# Engineering an antibody Fv against the SPT4 homolog

The target was the transcription elongation factor SPT4 homolog.

Target sequence: MGSAAAQIPTSFGHELRACLRCRLVKTYDQFRESGCENCPFFKMDEDHERVVDCTTPNFTGIISVMDPSRSWAARWLRIGRFVPGCYTLAVSEALPEDLQNLCEDERVPYIPPKRV

Starting Fv, numbered sequentially along each chain: VH: DVQLQESGPSLVKPSQTLSLTCSVTGDSVDNGYWSWIRKFPGNRLEYMGYVFNEEFIFYNPSLKSRISITRDTSKNQYYLDLNSVTTEDTATYYCANLSKGYWGQGTLVTVSA VL: DIVLTQSPATLSVTPGNSVSLSCRASQSVSDSLHWYQQKSHESPRLLIKYASLRQSGIPSRFSGSGSGTDFTLSINSVETEDFGMYFCQQTYGDQITFGGGTKLEIK

Computed backbone of the complex, before any changes:
Amino acid sequence: MGSAAAQIPTSFGHELRACLRCRLVKTYDQFRESGCENCPFFKMDEDHERVVDCTTPNFTGIISVMDPSRSWAARWLRIGRFVPGCYTLAVSEALPEDLQNLCEDERVPYIPPKRV
Amino acid sequence: DVQLQESGPSLVKPSQTLSLTCSVTGDSVDNGYWSWIRKFPGNRLEYMGYVFNEEFIFYNPSLKSRISITRDTSKNQYYLDLNSVTTEDTATYYCANLSKGYWGQGTLVTVSA
Amino acid sequence: DIVLTQSPATLSVTPGNSVSLSCRASQSVSDSLHWYQQKSHESPRLLIKYASLRQSGIPSRFSGSGSGTDFTLSINSVETEDFGMYFCQQTYGDQITFGGGTKLEIK
Repeated sequence: MGSAAAQIPTSFGHELRACLRCRLVKTYDQFRESGCENCPFFKMDEDHERVVDCTTPNFTGIISVMDPSRSWAARWLRIGRFVPGCYTLAVSEALPEDLQNLCEDERVPYIPPKRV
Repeated sequence: DVQLQESGPSLVKPSQTLSLTCSVTGDSVDNGYWSWIRKFPGNRLEYMGYVFNEEFIFYNPSLKSRISITRDTSKNQYYLDLNSVTTEDTATYYCANLSKGYWGQGTLVTVSA
Repeated sequence: DIVLTQSPATLSVTPGNSVSLSCRASQSVSDSLHWYQQKSHESPRLLIKYASLRQSGIPSRFSGSGSGTDFTLSINSVETEDFGMYFCQQTYGDQITFGGGTKLEIK
């Protein structure tokens, strides 16, 4: 049974946000309603403040990845183990320290954005 | 410090195109949602649309094919074109990035014969 | 379109007193409801994002509450600098819409 796909931002969304851990792109309301499909431990669907803390509107580029385990783009972007969905090429903000600690406690990888 | 500044004509004749420029300093228009909002006499606000990179542009359906929002990243500017204006388009026009809380000072545009 | 109805249209208050401003949506907007202040001859200023998240630099006397269709902006101990127009805005629907505003004025 394959991974369920993440929600796709299909509207003329004006609140697109990218997950600061996995770079999944959804609208604010999609994150608020269903959370991040790759990062359920953020519990964004339980607390709107978690959506704001775990996602950013400050991202560059979007790519749709329908089969991340078999995609050269997904391998290059380090999302091969994430669900199908829309992903950003880069985020310019790091995950807040408390939430980085949560990733460590959950034993999931977090790679902060490159500094320029 | 981030600053947004509207520029363009203050008087436009009916049936002409209203063209405005927003100049942004302290942040890049290559990033985020860059909007136009207008305020009519009587304090009613209307969201006109945004540009977010070349793939995502939103226009208020009430403005339909009359509106165009574009950007020039090399000049760090973005633009509003509103075609076929009427006196009902008289308003103060703001450029803004609502998610980051930036607003320009606004520019009054009067549409009058 | 989602219509936002603000009440009252005008609210007169003596400085030091507290007030509440109402914004009602024609259908649920979840918590995607935001509050702005606009003083005379100034651009709007974002006060509260997502119903209750006070923005940086906004005094703690401002607070927001509500979800779904009924939202309130509260100002505890109004100061003279708080007089002006207040607008709600929703970003849940396909189109962003604003409320008609509440004018907060000195009594």

All structures and binding outcomes below were computed, so they are plausible estimates rather than measurements.

## Trial 1. Heavy-chain Y50H/E55N

Both swaps fell in CDR-H2. Heavy-chain Tyr50 had hydrogen-bonded to the backbone of target Phe12 and Gly13 and rested against Gly13, while heavy-chain Glu55 had only grazed target Ile62.

Y50H/E55N was predicted to weaken binding. No reliable pose emerged, but the shorter histidine may have failed to reach the backbone as the tyrosine hydroxyl had. The starting design remained the parent sequence.

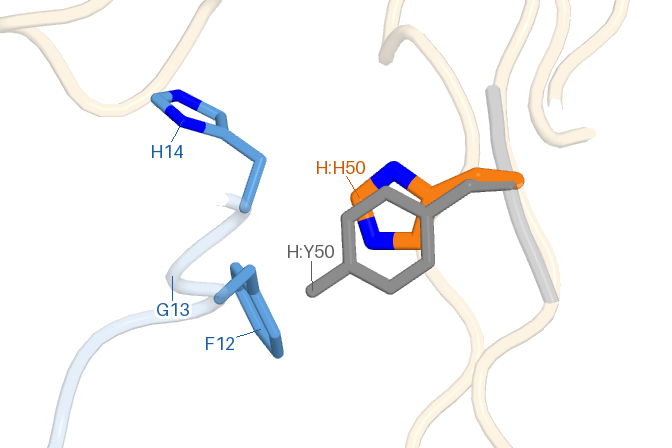
Heavy-chain Y50H overlaid on the parent pose near target Phe12, Gly13 and His14, with the old side chain gray, the new one orange and target residues blue. Only one of the repeated predictions is pictured each time, with dashes for its possible hydrogen bonds; the text goes by what most predictions agree on, which may be fewer bonds.

## Trial 2. Heavy-chain Y33R/F58Y and light-chain I96N

Heavy-chain Tyr33 in CDR-H1 had packed against target His14 and Leu16 and hydrogen-bonded to the Leu16 backbone. Heavy-chain Phe58 had brushed target Phe12, and light-chain Ile96 in CDR-L3 had lain against target His14.

In this variant, predicted recognition of the target was poorer. The complex could not be modelled with confidence. Placing charged and polar side chains around target His14 plausibly deprived its ring of packing surfaces. The swaps were dropped.

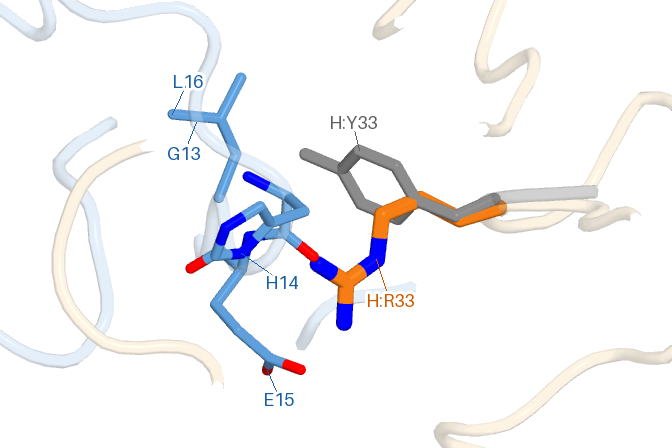
Heavy-chain Y33R overlaid on the parent pose beside target Gly13, His14, Glu15 and Leu16.

## Trial 3. Heavy-chain N31V/N53G

Heavy-chain Asn31 in CDR-H1 had made only glancing contact with target Asn58, Phe59, Thr60 and Ser92. Heavy-chain Asn53 in CDR-H2 had no consistent target partner.

The N31V/N53G mutant showed enhanced binding in the model. Heavy-chain Val31 packed against target Asn58 and Phe59, while the glycine formed no lasting contact. A compact nonpolar side chain probably suited the neighbouring phenylalanine, although the glycine might also have helped by relaxing its loop. Both swaps entered the parent sequence.

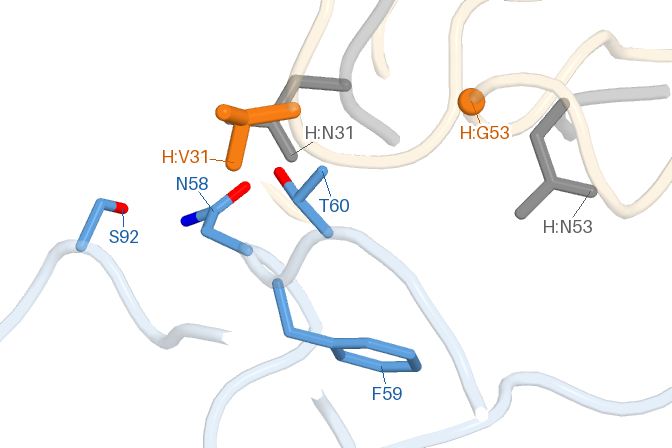
Heavy-chain N31V/N53G with target Asn58, Phe59, Thr60 and Ser92.

## Trial 4. Light-chain L53A/G93A

Light-chain Leu53 in CDR-L2 had covered the helical target residues His48, Glu49 and Val52. Light-chain Gly93 in CDR-L3 had scarcely reached target His14.

Relative to the parent sequence, L53A/G93A made the Fv a much poorer predicted binder, with no dependable pose. Alanine probably left the helix uncovered, and losing glycine may have constrained CDR-L3. Neither swap was kept.

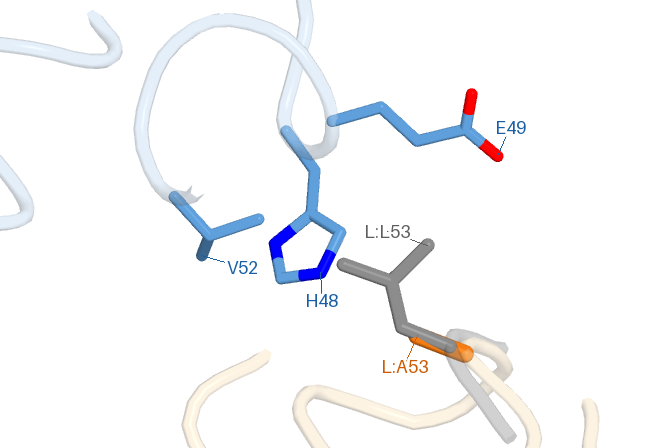
Light-chain L53A with target His48, Glu49 and Val52.

## Trial 5. Heavy-chain V31N and light-chain L53Y

Heavy-chain Val31, which had packed against target Asn58 and Phe59, reverted to asparagine. Light-chain Leu53, against target His48, Glu49 and Val52, became tyrosine.

The computed result of taking on both swaps was a large loss of binding. No trustworthy pose was found. Tyrosine may have been too bulky beside the helix, but the reversion presumably also sacrificed the valine's packing. The parent sequence stood.

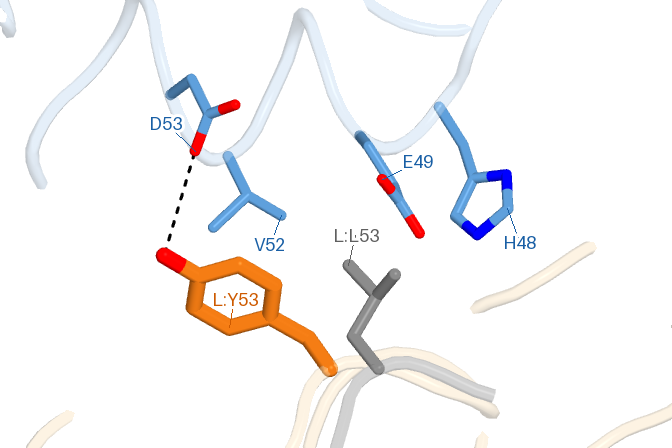
Light-chain L53Y with target His48, Glu49, Val52 and Asp53.

## Trial 6. Heavy-chain K100N and light-chain D31A

Heavy-chain Lys100 in CDR-H3 had leaned on target Asn58. Light-chain Asp31 in CDR-L1 had formed a salt bridge with target Arg32, hydrogen-bonded to target Tyr28, and packed against that tyrosine and target His48.

Predicted binding after these swaps improved. Heavy-chain Asn100 hydrogen-bonded to target Asn58, and light-chain Ala31 packed against target Arg32. Target His14 gained a hydrogen bond from heavy-chain Ser35 and packing from heavy-chain Tyr47, while light-chain Ser30 bonded to target Asp29. Hydrogen bonds from heavy-chain Tyr33 to the target Leu16 backbone and from light-chain Ser52 to target His48 disappeared.

Amide pairing and a resettled interface apparently outweighed the lost salt bridge. Both swaps were carried forward.

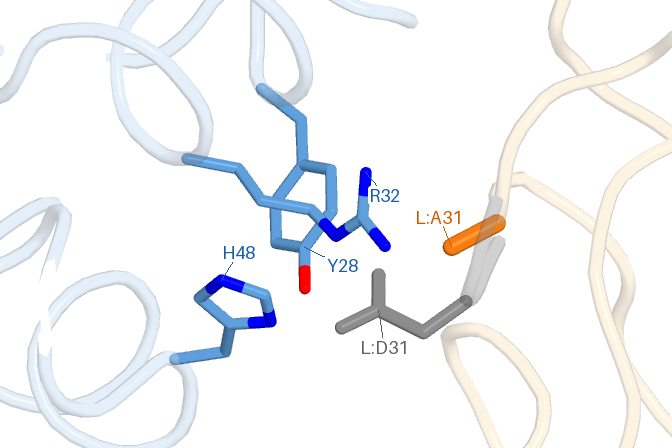
Light-chain D31A with target Tyr28, Arg32 and His48.

## Trial 7. Heavy-chain V31R and light-chain A31D

Heavy-chain Val31 had sat against target Asn58 and Phe59, and light-chain Ala31 against target Arg32.

The pair weakened modelled binding. Heavy-chain Arg31 instead packed and hydrogen-bonded at target Ser92, while light-chain Asp31 recovered its earlier contacts, including the salt bridge. Heavy-chain Tyr33 shifted from target Gly13 to Leu16, and heavy-chain Ser35 lost its bond to target His14. The restored charge pair seemingly could not repay the losses around target His14 and Phe59. The variant was discarded.

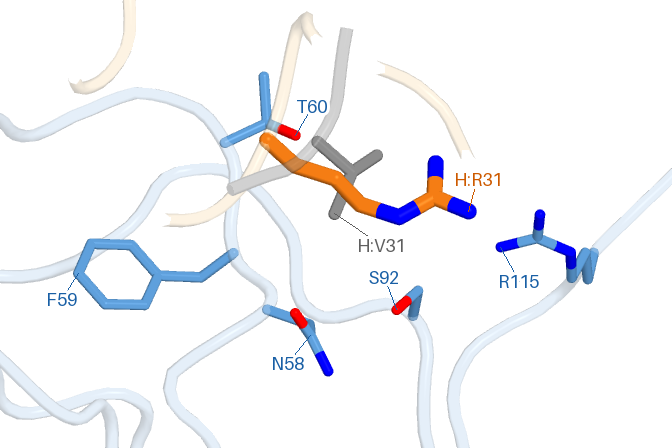
Heavy-chain V31R with target Asn58, Phe59, Thr60, Ser92 and Arg115.

## Trial 8. Heavy-chain Y33V/N100T and light-chain Y50I

Heavy-chain Tyr33 had packed against target Gly13 and His14 and bonded to the Gly13 backbone. Heavy-chain Asn100 had hydrogen-bonded to target Asn58, and light-chain Tyr50 in CDR-L2 had contacted target Tyr28 and Val52.

Predicted recognition was far poorer in this variant, which could not be placed reliably on the target. Short, branched side chains probably could not replace the broad aromatic surfaces or the amide's reach. None was retained.

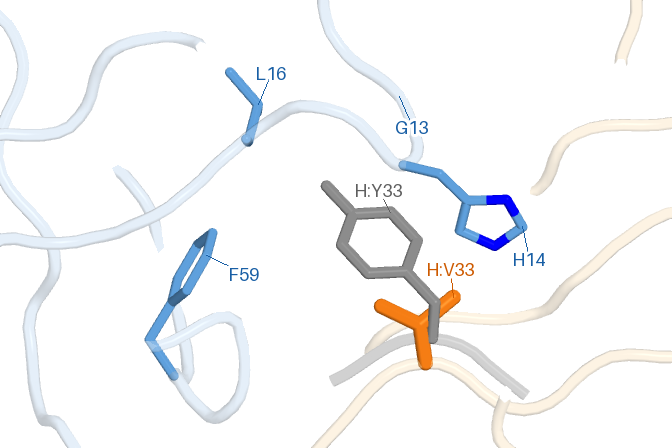
Heavy-chain Y33V overlaid on the parent pose near target Gly13, His14, Leu16 and Phe59.

## Trial 9. Heavy-chain N100R and light-chain A31S

Heavy-chain Asn100 had supplied a hydrogen bond to target Asn58, and light-chain Ala31 had rested on target Arg32.

The mutant's computed binding was greatly diminished. Heavy-chain Arg100 merely skimmed target Asn58, and the bond between heavy-chain Ser35 and target His14 was lost. Light-chain Ser31 hydrogen-bonded to target Arg32 and light-chain Thr91 packed against target Glu15, apparently without compensating. Arginine was probably too long to reproduce the amide pairing. The parent sequence was unchanged.

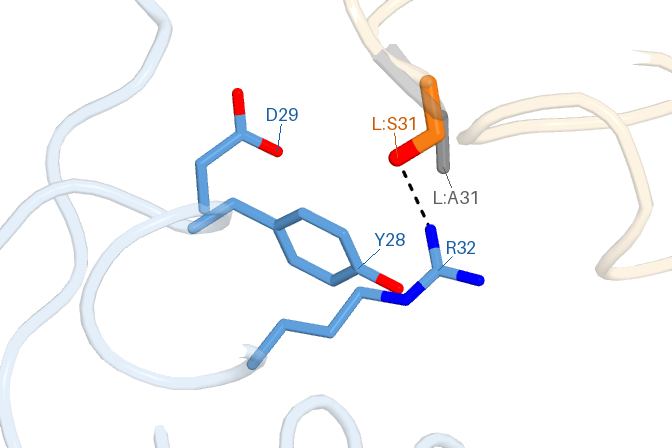
Light-chain A31S with target Tyr28, Asp29 and Arg32.

## Trial 10. Heavy-chain E55G/F56K and light-chain Y92K

In CDR-H2, heavy-chain Glu55 had grazed target Gly61 and Ile62, and heavy-chain Phe56 had packed against target Phe12 and Ile62. Light-chain Tyr92 in CDR-L3 had lightly touched target Glu15 and Asp29.

These swaps made a much poorer predicted binder than the parent sequence. Without a credible pose the cause remained uncertain, although heavy-chain Lys56 would have brought a charge to a hydrophobic patch. The combination was set aside.

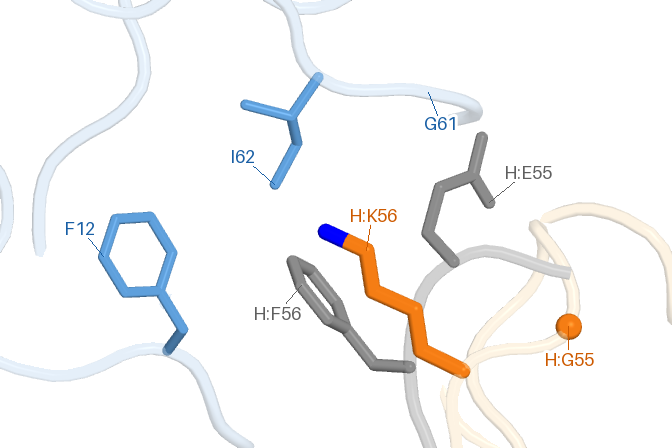
Heavy-chain E55G/F56K overlaid on the parent pose near target Phe12, Gly61 and Ile62.

## Trial 11. Light-chain T91K/I96Q

In CDR-L3, light-chain Thr91 had made marginal contact with target Glu15, and light-chain Ile96 had packed against target His14.

Adopting T91K/I96Q led to a severe loss of predicted binding and left the pose unresolved. Lysine could in principle pair with glutamate, but it may have been too large here, while glutamine probably gave the histidine ring a poorer packing surface. Both swaps were dropped.

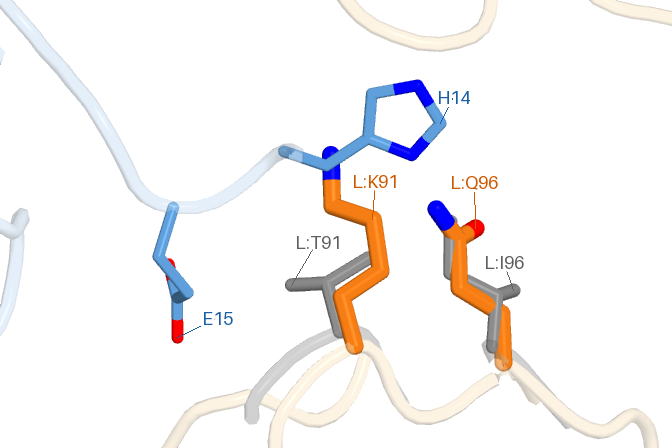
Light-chain T91K/I96Q overlaid on the parent pose beside target His14 and Glu15.

## Trial 12. Heavy-chain G32L/Y33G and light-chain Y92P

Heavy-chain Gly32 had shared a backbone-to-backbone hydrogen bond with target Phe59, and heavy-chain Tyr33 had engaged target Gly13 and His14. Light-chain Tyr92 had brushed target Glu15 and Asp29.

Modelled binding after these swaps was sharply reduced, and no convincing complex formed. Leucine may have obstructed the close backbone approach, glycine removed a packing ring, and proline could have distorted CDR-L3. The parent sequence was kept.

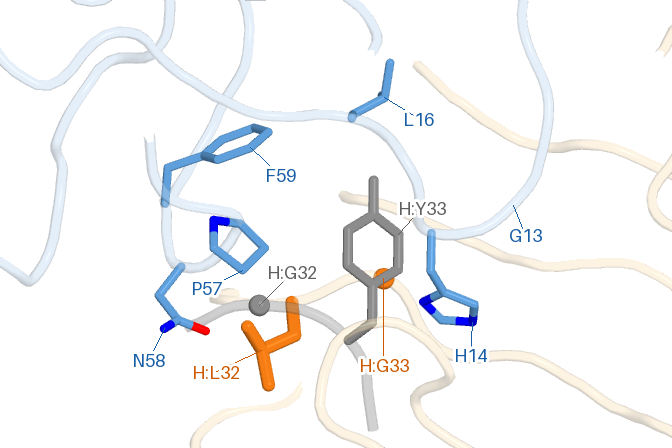
Heavy-chain G32L/Y33G with target Gly13, His14, Leu16, Pro57, Asn58 and Phe59.

## Trial 13. Heavy-chain S35D/L98I

Heavy-chain Ser35 in CDR-H1 had hydrogen-bonded to target His14, which heavy-chain Leu98 in CDR-H3 had only just reached.

S35D/L98I strengthened predicted binding. The aspartate kept the hydrogen bond and the isoleucine remained peripheral, so the contacts alone did not explain the gain. A carboxylate may have been a stronger acceptor for the histidine than a hydroxyl. Both swaps joined the parent sequence.

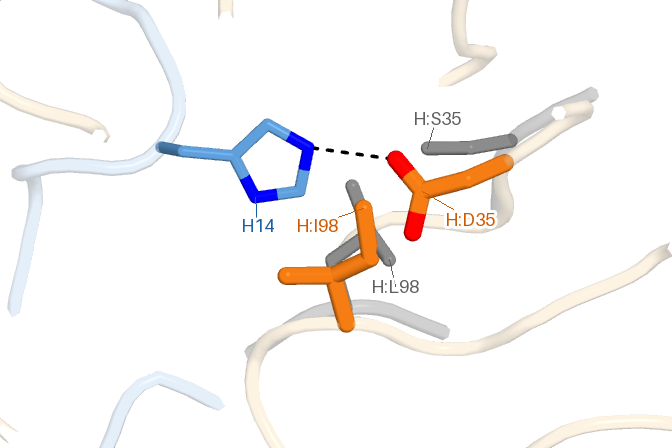
Heavy-chain S35D/L98I with target His14.

## Trial 14. Heavy-chain F56R and light-chain Y50R

Heavy-chain Phe56 had lain against target Phe12 and Ile62, and light-chain Tyr50 against target Tyr28 and Val52.

In the double-arginine variant, computed recognition was much poorer, and its placement was uncertain. Both rings had faced largely nonpolar surfaces, which probably offered little return for stripping water from a charged group. Neither swap was carried forward.

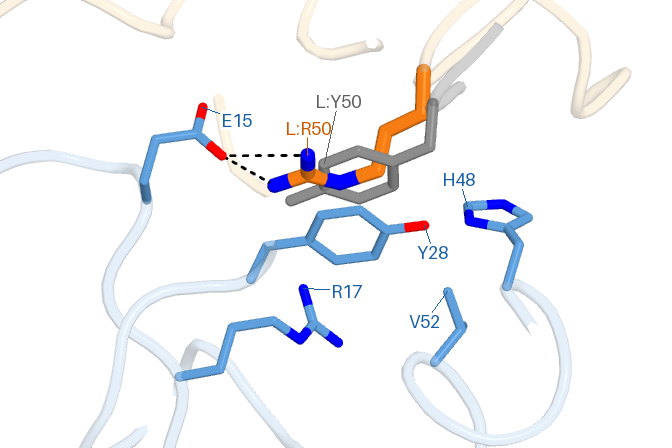
Light-chain Y50R with target Glu15, Arg17, Tyr28, His48 and Val52.

## Trial 15. Heavy-chain F52V and light-chain S32T

Heavy-chain Phe52 in CDR-H2 had packed against target Phe59. Light-chain Ser32 in CDR-L1 had hydrogen-bonded to target Glu15.

This mutant had diminished binding in the prediction. Heavy-chain Val52 found no stable partner, heavy-chain Gly32 lost its backbone bond to target Phe59, and heavy-chain Phe56 left target Phe12 and Ile62. Light-chain Thr32 packed against target Glu15 and Tyr28, and light-chain Tyr50 gained bonds to target Glu15 and Arg17. Removing the ring probably loosened the heavy-chain side by more than the light-chain contacts could offset. The swaps were discarded.

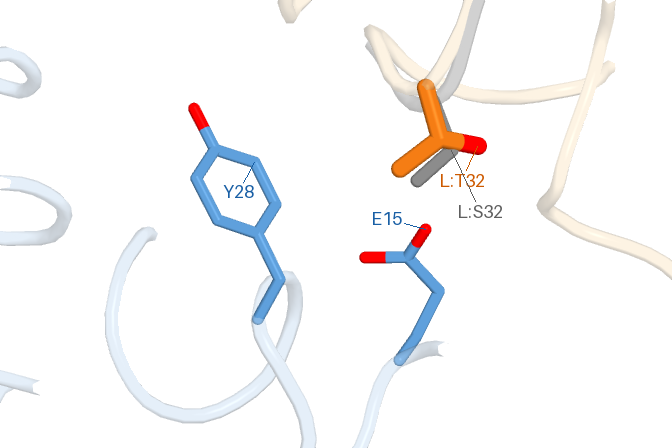
Light-chain S32T with target Glu15 and Tyr28.

## Trial 16. Light-chain S32D/L53T

Light-chain Ser32 had bonded to target Glu15, and light-chain Leu53 had covered target Glu49 and Val52.

Relative to the parent sequence, S32D/L53T gave a far poorer modelled binder. Light-chain Asp32 lay close to the similarly charged target Glu15 and Asp29, while light-chain Thr53 hardly reached target Glu49. Charge repulsion and lost hydrophobic packing probably acted together. The parent sequence stood.

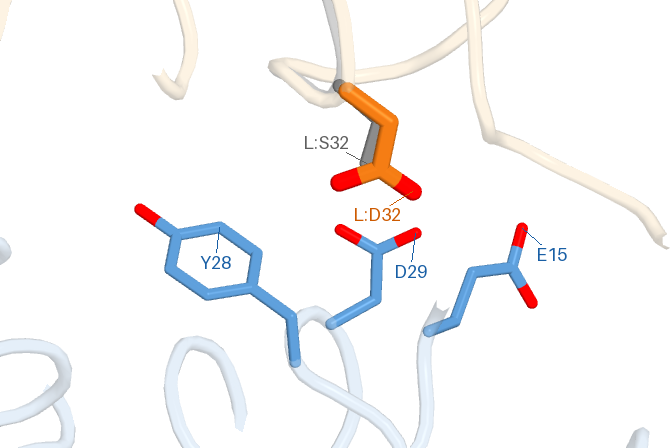
Light-chain S32D with target Glu15, Tyr28 and Asp29.

## Trial 17. Heavy-chain Y33F and light-chain Y92K/I96L

Heavy-chain Tyr33 had packed against target Gly13 and His14 and bonded to the Gly13 backbone. Light-chain Tyr92 had skimmed target Glu15 and Asp29, and light-chain Ile96 had rested on target His14.

The expected result of taking on these swaps was an improvement in binding. Heavy-chain Phe33 kept the packing without the hydrogen bond, light-chain Leu96 stayed against target His14, and light-chain Lys92 formed a salt bridge with target Asp29. Light-chain Tyr50 also gained a hydrogen bond to target Arg17, and light-chain Thr91 packed against target His14.

The ring at heavy-chain position 33 therefore seemed to matter more than its hydroxyl. Light-chain Y92K had also appeared in trial 10, suggesting that the heavy-chain swaps lay behind that loss. All three swaps were kept.

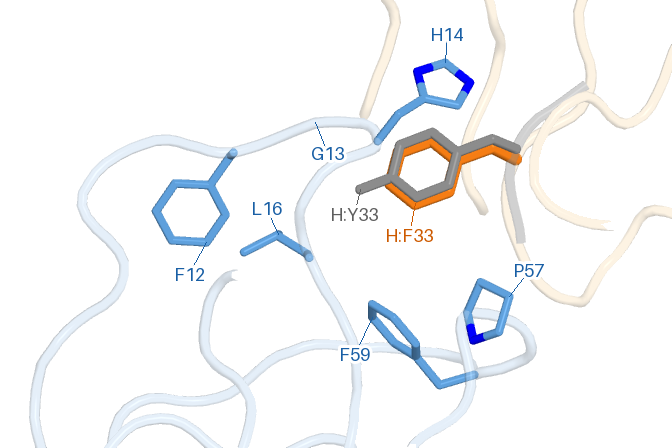
Heavy-chain Y33F with target Phe12, Gly13, His14, Leu16, Pro57 and Phe59.

## Trial 18. Heavy-chain G32V and light-chain Y50K

Heavy-chain Gly32 had bonded through its backbone to target Phe59. Light-chain Tyr50 had hydrogen-bonded to target Arg17 and packed against target Tyr28 and Val52.

Predicted binding after these swaps fell steeply, with no reliable pose. Valine may have crowded the backbone contact, while lysine would have replaced aromatic packing with a positive charge near target Arg17. Neither swap was retained.

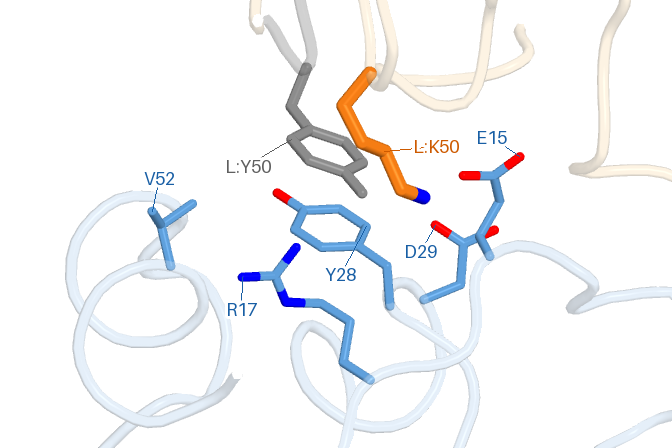
Light-chain Y50K with target Glu15, Arg17, Tyr28, Asp29 and Val52.

## The final design

The best design came from trial 17 and carried heavy-chain N31V/Y33F/S35D/N53G/L98I/K100N and light-chain D31A/Y92K/I96L. Its interface was modelled with confidence, and its predicted binding was far better than that of the starting Fv.

Final sequence: VH: DVQLQESGPSLVKPSQTLSLTCSVTGDSVDVGFWDWIRKFPGNRLEYMGYVFGEEFIFYNPSLKSRISITRDTSKNQYYLDLNSVTTEDTATYYCANISNGYWGQGTLVTVSA VL: DIVLTQSPATLSVTPGNSVSLSCRASQSVSASLHWYQQKSHESPRLLIKYASLRQSGIPSRFSGSGSGTDFTLSINSVETEDFGMYFCQQTKGDQLTFGGGTKLEIK

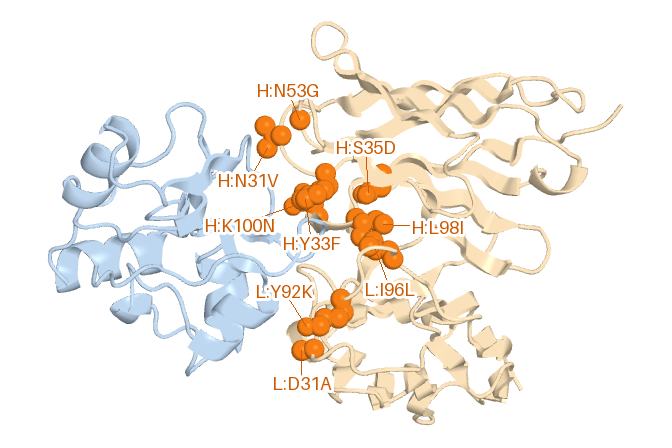
The final complex, with the target pale blue, the binder pale orange and side chains that differ from the start as orange spheres.

## What the target wants from a binder

Every trial combined swaps, so the preferences at individual positions were inferred.

The predictions favored surrounding target His14 with an aromatic ring at heavy-chain position 33, a hydrogen-bond acceptor such as heavy-chain Asp35, and an aliphatic residue at light-chain position 96, supported by heavy-chain Tyr50 and light-chain Thr91. At target Asn58 and Phe59, they favored four heavy-chain features: compact nonpolar Val31, unobstructive Gly32, aromatic Phe52 and the short amide of Asn100.

On the light-chain side, they favored aromatic Tyr50 and medium-sized hydrophobic Leu53 against the target's helices, with a small Ala31. The acidic target residues Glu15 and Asp29 were best met by neutral light-chain Ser32 and positive light-chain Lys92, respectively.

The predictions disfavored variants that shrank the contacting aromatic rings or replaced them with charges, enlarged heavy-chain Gly32, made light-chain position 96 polar, or put an acid at light-chain position 32. New hydrogen bonds or salt bridges did not rescue variants that loosened the hold on target His14, Asn58 or Phe59.